# Shaping a minibinder for AbiQ

AbiQ is a bacterial toxin involved in defense against phages. The site considered here is a lysine-rich helical stretch, together with a neighboring strand and loops.

Target sequence: MNKFVFLSKEFYARHKEQQHTEIEQKQDRPYIQVCVEIDGVQYAIPMRSHIKHKFVLWTDKKNGCGLDFSKAVVIESSKDIDDTKTPYILDNEFASLIGKEYIIETKLRKYIKKYKEAKKDLSLDRNRNLCNFSTLQYFEDYI

Starting binder, 69 residues: GYEDMSAEEARAELRRLYERLKAKHGDVLPFSPEAFARGEGVTAEEYRIRAAQLADLERELRKDEEWDN

Backbone model:
């Protein structure tokens, strides 16, 4: 079973102070995050809507909804998770993710690999775009 | 479907799917061959579930061909 969390105010404040502009915070409703561990590193992947790129596990492709791997972040300590509230998951969103833990982890591993490959050749526009729009640029010491 | 498979058939299908996935995606798979292929403590139903999960994974990974463009 996947773990669903919100990220803390401390998480967003720290990354804002570091000018990590690709890490977005909604004002009206926090992003629900799906937690995944890879090689001892804890990641959080946001459920987003109206996504216009391809690095996604779609839950509702028609409306652009899914897990956005390009906005994955590293959870460095328990202080990065909001412990005051638990996300409410709509039944259809929950049903879309049941039993997909291995799929989510595999796709995140694949995305990290593509980021690393793109980083090796920034002479290509597509590689620069991938890296510049990815939150992984802020977590290179962990990946 | 997988519910119609014997334990032996499910284990063989699981191994076949795993080897195919490993050949193409081995460096991104989230599980080790040893943990996946071990029969110790694994029921026939668990083999069927694991085989279905690998089949789903393979289908999902085929959707990612556009990630390469």
């Amino acid at each position: 079973m996947n773990k669903f969390v919100f990220l803390s105010k401390e998480f967003y404040a720290r990354h804002k102070e570091q000018q990590h502009t690709e890490i977005e915070q909604k004002q009206d409703r926090p992003y629900i995050q799906v937690c995944v561990e890879i090689d001892g590193v804890q990641y959080a992947i946001p459920m987003r809507s109206h996504i216009k790129h391809k690095f996604v596990l779609w839950t509702d492709k028609k409306n652009g909804c899914g897990l956005d791997f390009s906005k994955a972040v590293v959870i460095e300590s328990s202080k990065d998770i909001d412990d005051t509230k638990t996300p409410y998951i709509l039944d259809n969103e929950f049903a879309s993710l049941i039993g997909k833990e291995y799929i989510i982890e595999t796709k995140l591993r694949k995305y990290i690999k593509k980021y690393k490959e793109a980083k090796k050749d920034l002479s290509l526009d597509r590689n620069r775009n991938l890296c510049n729009f990815s939150t992984l640029q802020y977590f290179e010491d962990y990946i | 479907g997988y519910e119609d498979m014997s334990a032996e058939e499910a284990r063989a299908e699981l191994r076949r799917l795993y080897e195919r996935l490993k050949a193409k995606h081995g460096d991104v798979l989230p599980f080790s061959p040893e943990a996946f292929a071990r029969g110790e403590g694994v029921t026939a139903e668990e083999y069927r579930i694991r085989a279905a999960q690998l089949a789903d994974l393979e289908r999902e990974l085929r959707k990612d061909e556009e990630w390469d463009n």

The binder meets the target's helix, from Tyr102 to Lys114, with a loop (Asp27 to Pro30) and with its third helix, whose far end also reaches the target's Lys54, Phe55 and Phe69. Every structure and effect described here is predicted, and no binding measurements are involved.

Each round mutates the incumbent, meaning the best design so far, and is judged against it. Mutations are always in the binder.

## The binder's loop and third helix

Round 1. Binder Asp27, in the loop, forms a salt bridge with target Lys113, while Glu60, in the third helix, touches target Ile103 and Lys107. Does D27E/E60A impair binding?

Prediction: Yes, severely, and the starting design stays. No reliable bound arrangement emerges. Lengthening one acid and removing another may upset the fit to this lysine-rich surface, but their effects cannot be separated.

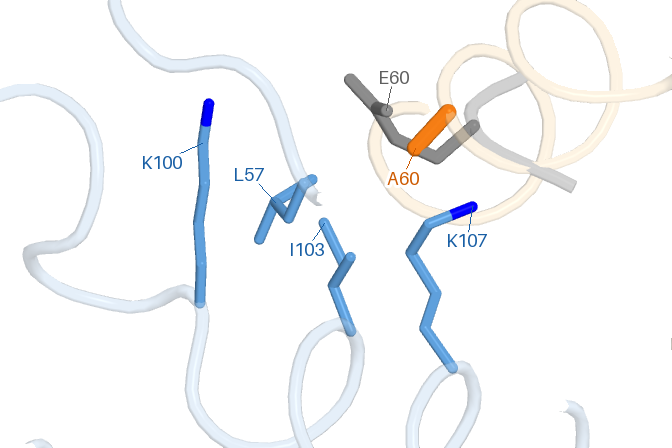
E60A near target Leu57, Lys100, Ile103 and Lys107, with the old side chain in gray, the new one in orange and target residues in blue. Dashes in these pictures mark polar contacts in a single prediction; the text follows the consensus of the predictions, so the two can differ.

Round 2. Binder Phe31, in the loop, has no lasting target contact. Glu66, late in the third helix, rests against target Lys54 and makes a backbone hydrogen bond with it. Is F31K/E66D an improvement over the incumbent?

Prediction: Yes, an improvement, and both mutations are carried forward. Lys31 makes no lasting contact either, and Asp66 keeps the same ties to Lys54. Binder Phe36 now leans on target Tyr102, which may help, though the mutated residues' own contacts do not explain the gain.

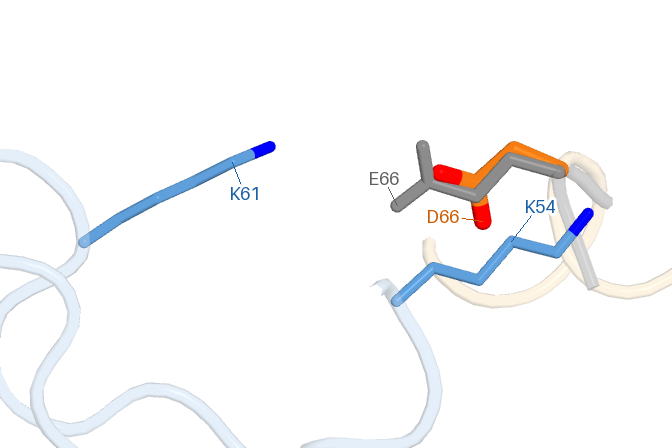
E66D with target Lys54 and Lys61.

Round 3. In the binder's third helix, Asp56 grazes target Ile103 and Leu61 sits against target Thr106. Would dropping D56E/L61M from the panel mean missing a better binder?

Prediction: No, it binds about the same and is set aside. The longer Glu56 reaches target Lys100 for a salt bridge and packs against Ile103, while Met61 keeps the Thr106 contact. An exposed salt bridge may do little more than repay the cost of displacing water.

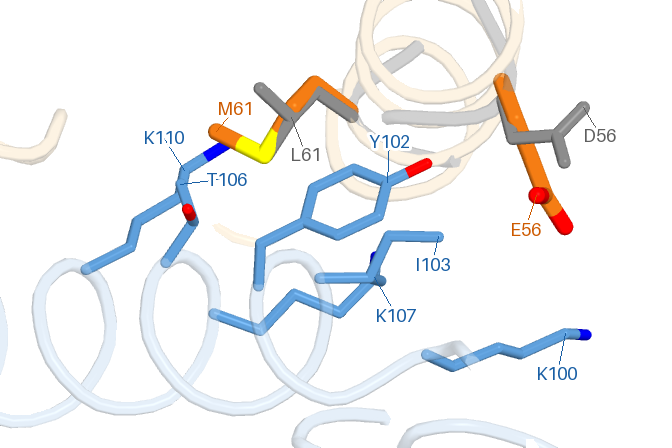
D56E/L61M with target Lys100, Ile103, Thr106 and Lys107.

Round 4. Binder Pro30, in the loop, lies against target Glu105, and Asp64, in the third helix, pairs with target Lys107. Does P30I/D64E impair binding?

Prediction: Yes, badly, so the incumbent stands. The variant has no trustworthy placement on the target. Losing proline could loosen the loop, and a longer acid could misalign the salt bridge.

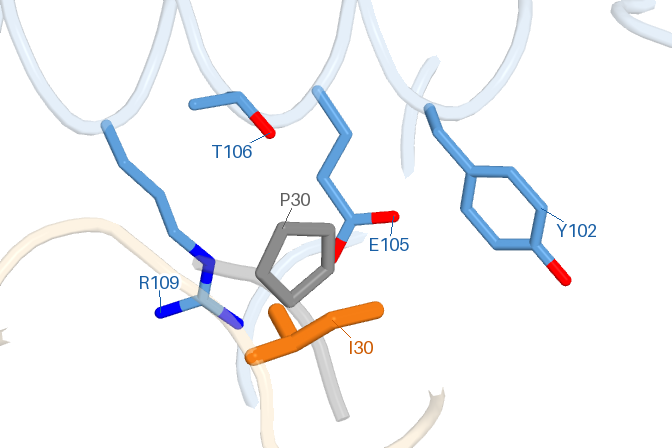
P30I with target Tyr102, Glu105, Thr106 and Arg109.

Round 5. Binder Pro33, in the second helix, touches target Tyr102, and Asp66 contacts target Lys54. Does P33R/D66Y improve on the incumbent?

Prediction: No, it is a long step backward and is discarded. No convincing complex forms. Adding arginine and removing an acid both make the binder more positive, plausibly a poor match for a site with so many lysines.

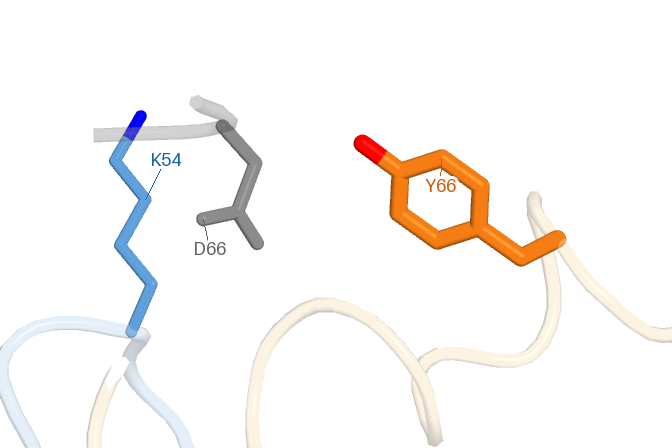
D66Y near target Lys54, with the variant laid onto the earlier design's pose.

## Position 29 in the binder's loop

Round 6. Binder Leu29 only brushes target Thr106 and Arg109. Would leaving out L29V mean missing a better binder?

Prediction: No, drop it; binding declines. Val29 has no lasting target contact, and binder Asp27 stops packing against target Lys113. Leucine may matter mainly as a support that positions the loop.

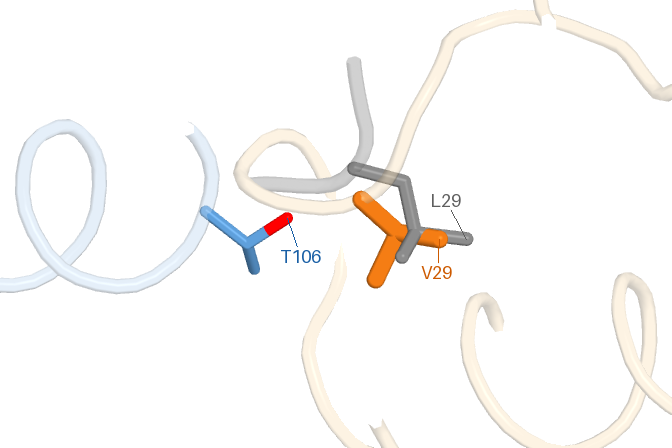
L29V with target Thr106.

Round 7. The same leucine, at the fringe of target Thr106 and Arg109, now loses its side chain altogether. Does L29G impair binding?

Prediction: Yes, greatly, and Leu29 stays. The binder finds no dependable position. Glycine offers no bulk and adds flexibility, which fits the idea that leucine holds the loop in shape.

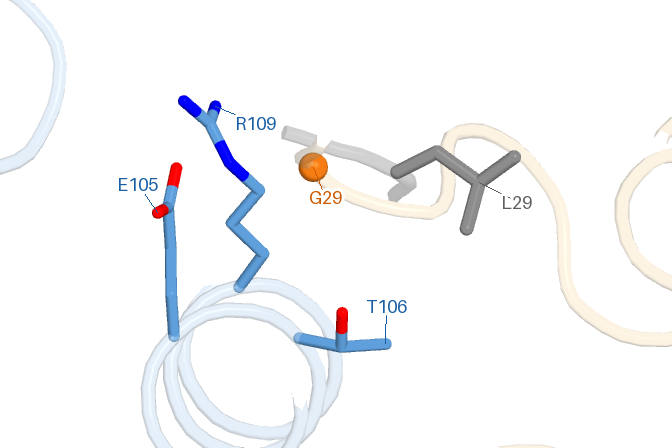
L29G with target Glu105, Thr106 and Arg109.

Round 8. Binder Leu29 skims target Thr106 and Arg109, and Glu60 rests on target Ile103. Is L29Y/E60V better than the incumbent?

Prediction: No, it is far worse and is not kept. The bound arrangement is too uncertain to read. Tyrosine may be too large for leucine's place, and valine both removes a charge and suits helices poorly. Either could be responsible.

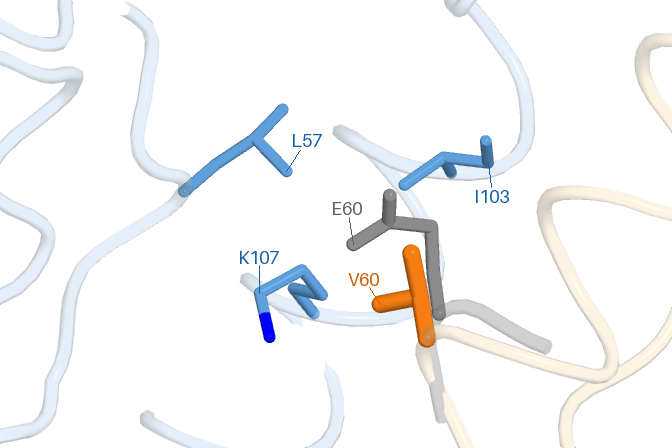
E60V with target Leu57, Ile103 and Lys107.

## Around the target's Tyr102

Round 9. Binder Phe36, in the second helix, and Gln53, in the third, both lie against target Tyr102. Would dropping F36L/Q53E mean missing a better binder?

Prediction: Yes, keep it; it binds better and becomes the incumbent. Leu36 only grazes Tyr102, but Glu53 packs on the ring and hydrogen bonds to the backbone of target Glu101 and Tyr102. Binder Arg50 also meets Tyr102, and Glu60 pairs with target Lys107. A carboxylate suits the free backbone NH groups at the start of a helix, a possible reason for the gain, although neither mutation is tested alone.

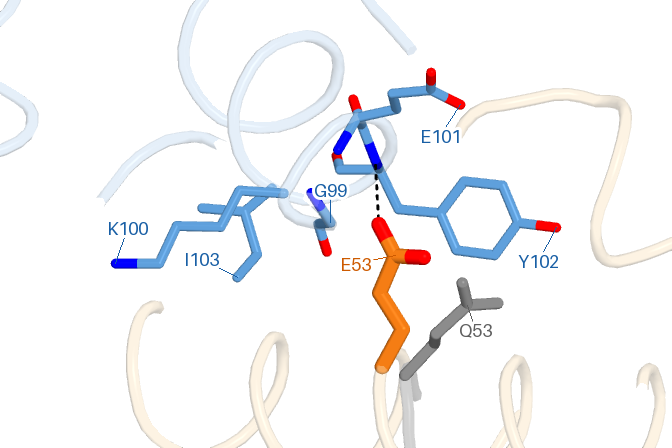
Q53E with target Gly99, Lys100, Glu101, Tyr102 and Ile103.

Round 10. Binder Pro33 still touches target Tyr102 from the start of the second helix. Does P33L impair binding?

Prediction: No, it improves binding and is carried forward. Leu33 packs against Tyr102 and binder Leu36 now does too, while Arg50 and Glu53 give up their packing there. The larger nonpolar side chain probably covers the aromatic ring better than proline does.

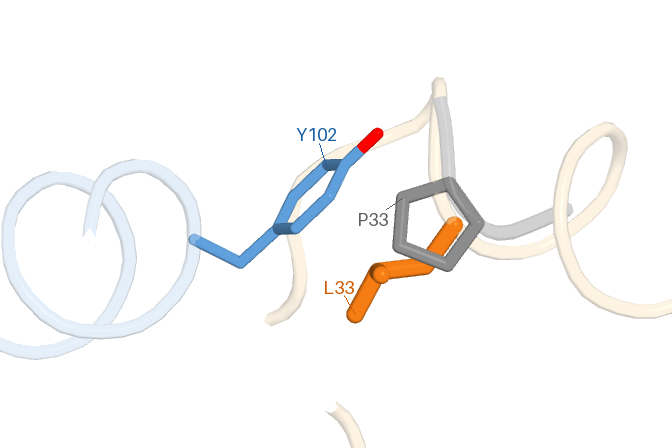
P33L with target Tyr102.

Round 11. In the binder's second helix, Ser32 is just within reach of target Tyr102 and Leu36 presses against it. Is S32E/L36Y an improvement over the incumbent?

Prediction: Yes, an improvement, and both mutations are adopted. Tyr36 lies against Tyr102, and binder Trp67 gains contact with target Lys107. The gain comes despite like charges drawing close: binder Glu32 to target Glu105, and binder Glu53 to target Glu101. Packing between the aromatic rings may outweigh that repulsion.

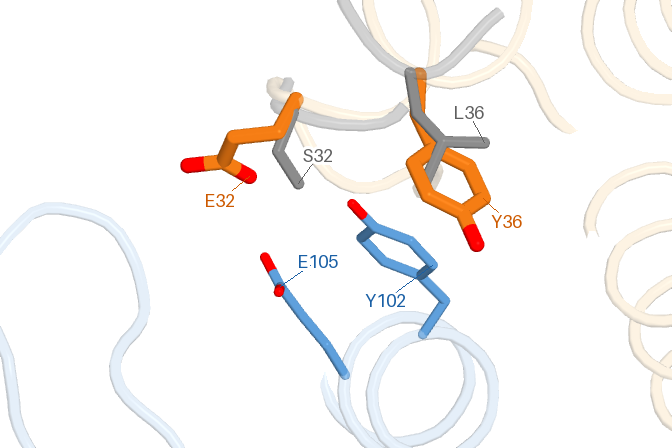
S32E/L36Y with target Tyr102 and Glu105.

## Along the target's helix

Round 12. Binder Val28, in the loop, nestles against target Arg109, Lys110 and Lys113, and Tyr36 touches target Tyr102. Would omitting V28L/Y36W mean missing a better binder?

Prediction: No, drop it; binding falls sharply. Both new residues keep the old partners, but binder Asp27 loses its packing and salt bridge with Lys113. Extra bulk at either position may shift the loop.

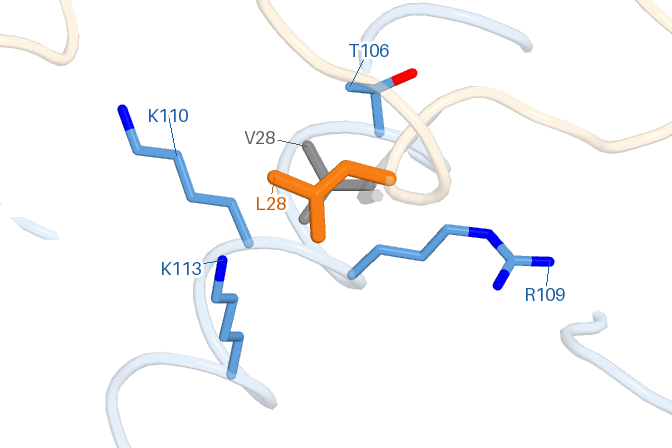
V28L with target Thr106, Arg109, Lys110 and Lys113.

Round 13. Binder Leu57, in the third helix, packs against target Ile103 and Thr106. Does L57N impair binding?

Prediction: Yes, heavily, so leucine remains. Asn57 still touches Ile103 and hydrogen bonds to its backbone, but loses Thr106, and binder Val28 parts from target Lys113. The hydrogen bond is probably poor compensation for putting a polar amide on a largely nonpolar patch.

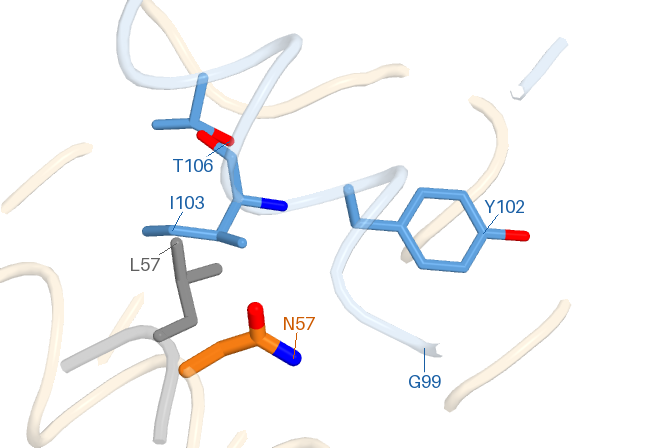
L57N with target Gly99, Tyr102, Ile103 and Thr106.

Round 14. Binder Pro30 touches target Tyr102 and Glu105, while Glu53 sits near the like charge of target Glu101. Does P30Y/E53L improve on the incumbent?

Prediction: No, it is a large step backward and is rejected. Tyr30 keeps proline's partners, Leu53 packs on Tyr102, and both close approaches between acids disappear, though binder Trp67 loses target Lys107. These contacts do not account for so large a decline. Loss of proline's rigidity is one possibility.

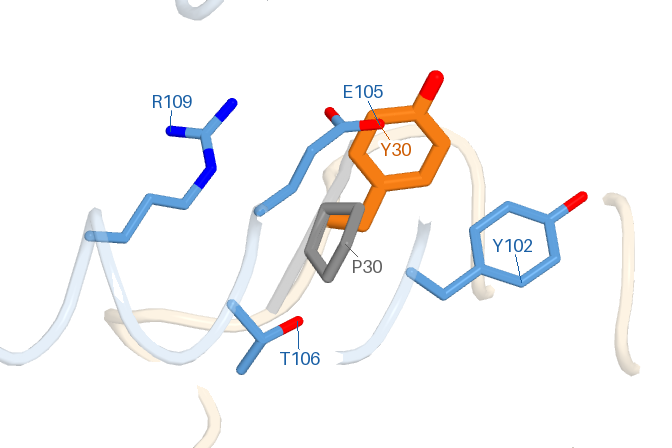
P30Y with target Tyr102, Glu105, Thr106 and Arg109.

Round 15. Binder Val28 again starts against target Arg109, Lys110 and Lys113, with Tyr36 on target Tyr102. Would dropping V28K/Y36W mean missing a better binder?

Prediction: No, it binds far worse and is dropped. Lys28 packs only on Lys113, bringing positive charges together, and binder Asp27 again loses its salt bridge. Trp36 still touches Tyr102. Repulsion may contribute, but Y36W is shared with round 12 and could underlie both declines.

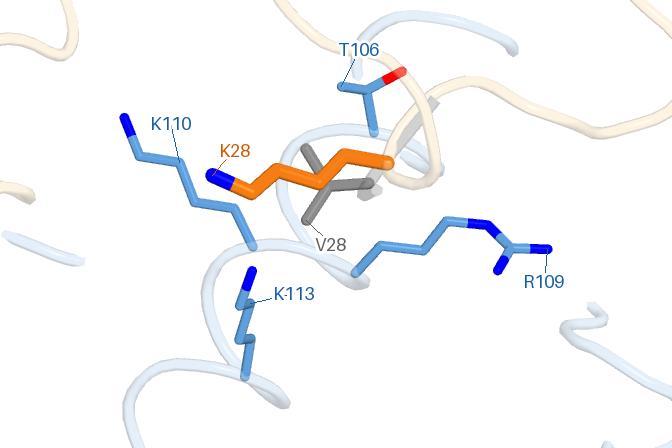
V28K with target Thr106, Arg109, Lys110 and Lys113.

Round 16. Binder Glu32 lies close to target Glu105, another acid. Does restoring the original serine, E32S, impair binding?

Prediction: No; binding is left intact, and the incumbent keeps Glu32. Ser32 hydrogen bonds to target Tyr102 with no clear benefit. Since this variant retains Tyr36 and does about as well, the gain in round 11 most likely comes from L36Y.

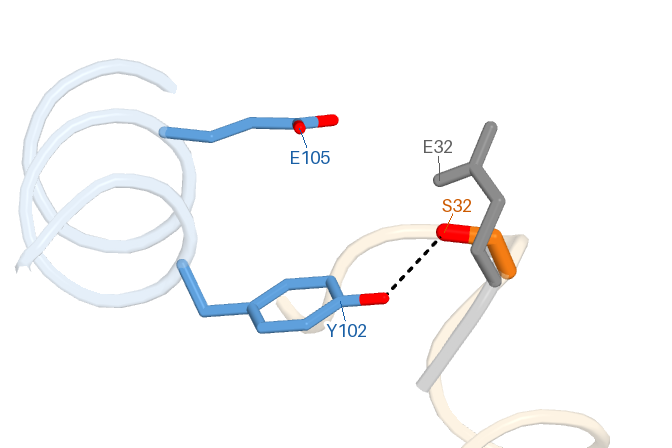
E32S with target Tyr102 and Glu105.

## The C-terminal part of the binder's third helix

Round 17. Binder Trp67 lies among target Lys54, Phe55, Phe69, Lys107, Lys110 and Tyr111. It hydrogen bonds to the backbone of Lys54 and makes a backbone hydrogen bond with target Lys114. Is W67F an improvement over the incumbent?

Prediction: No, it is a step backward, and tryptophan stays. Phe67 keeps only Phe55, Lys110 and Tyr111, and the hydrogen bonds are gone. The smaller ring, which lacks the indole NH, probably fills and anchors this pocket less well.

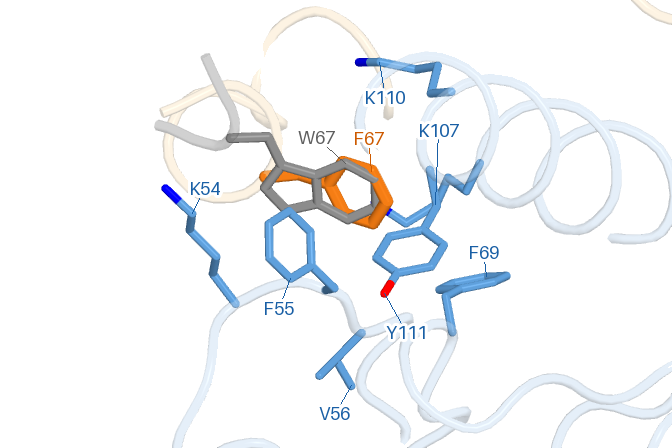
W67F with target Lys54, Phe55, Phe69, Lys107, Lys110 and Tyr111.

Round 18. Binder Glu60 packs against target Leu57 and Ile103, and Asp64 forms salt bridges with target Lys107 and Lys110. Would leaving out E60T/D64Y mean missing a better binder?

Prediction: No, drop it; binding declines steeply. Thr60 keeps only Ile103. Tyr64 packs against target Leu57, Trp58 and Lys107 and hydrogen bonds to the Trp58 backbone, but the salt bridges vanish. The new packing seemingly cannot replace the acids facing these lysines, though each mutation's share is unknown.

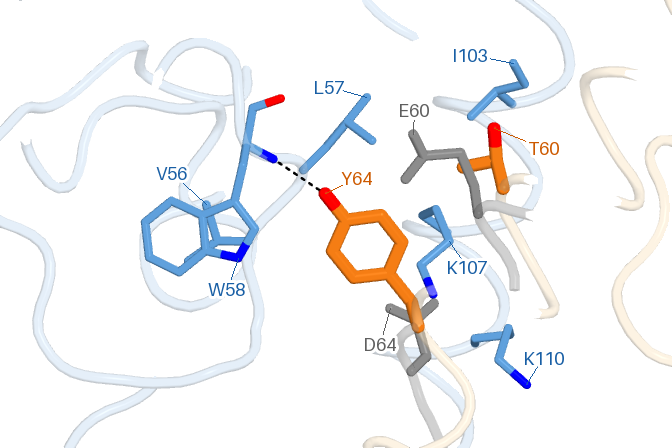
E60T/D64Y with target Leu57, Trp58, Ile103, Lys107 and Lys110.

## What AbiQ wants from a binder

The best design is the one from round 11, carrying F31K/S32E/P33L/L36Y/Q53E/E66D. It is predicted to bind far better than the starting binder, with a confidently modelled interface in which binder Lys31 also forms a salt bridge with target Asp39.

Final sequence: GYEDMSAEEARAELRRLYERLKAKHGDVLPKELEAYARGEGVTAEEYRIRAAELADLERELRKDEDWDN

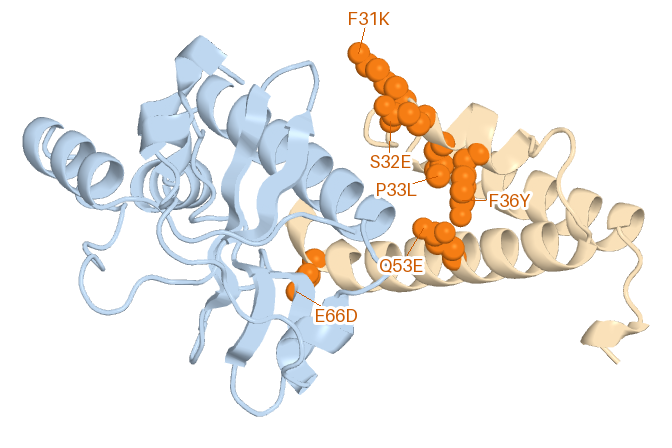
The final complex, with the target in pale blue, the binder in pale orange and side chains that differ from the start as orange spheres.

The predictions favor three nonpolar anchors on the binder: Leu33 and Tyr36 against target Tyr102, Leu57 against target Ile103 and Thr106, and Trp67 in the pocket by target Phe55, Phe69 and Tyr111. Around these, they favor acids facing the target's lysines, with Asp27 at Lys113, Asp64 at Lys107 and Lys110, and Asp66 near Lys54. The binder's Glu60, Val28 and Pro30 also look worth keeping, although the evidence for these residues and for the acids comes from paired mutations. Position 32 accepts serine or glutamate.

The predictions argue against shrinking binder Leu29, even though it hardly meets the target, against a polar amide at position 57, and against a smaller ring at 67. Tryptophan at 36 and added positive charge facing the target's helix are suspect, but are never tested alone. An extra hydrogen bond or salt bridge does not by itself ensure better predicted binding, and is a poor trade if it costs a nonpolar anchor.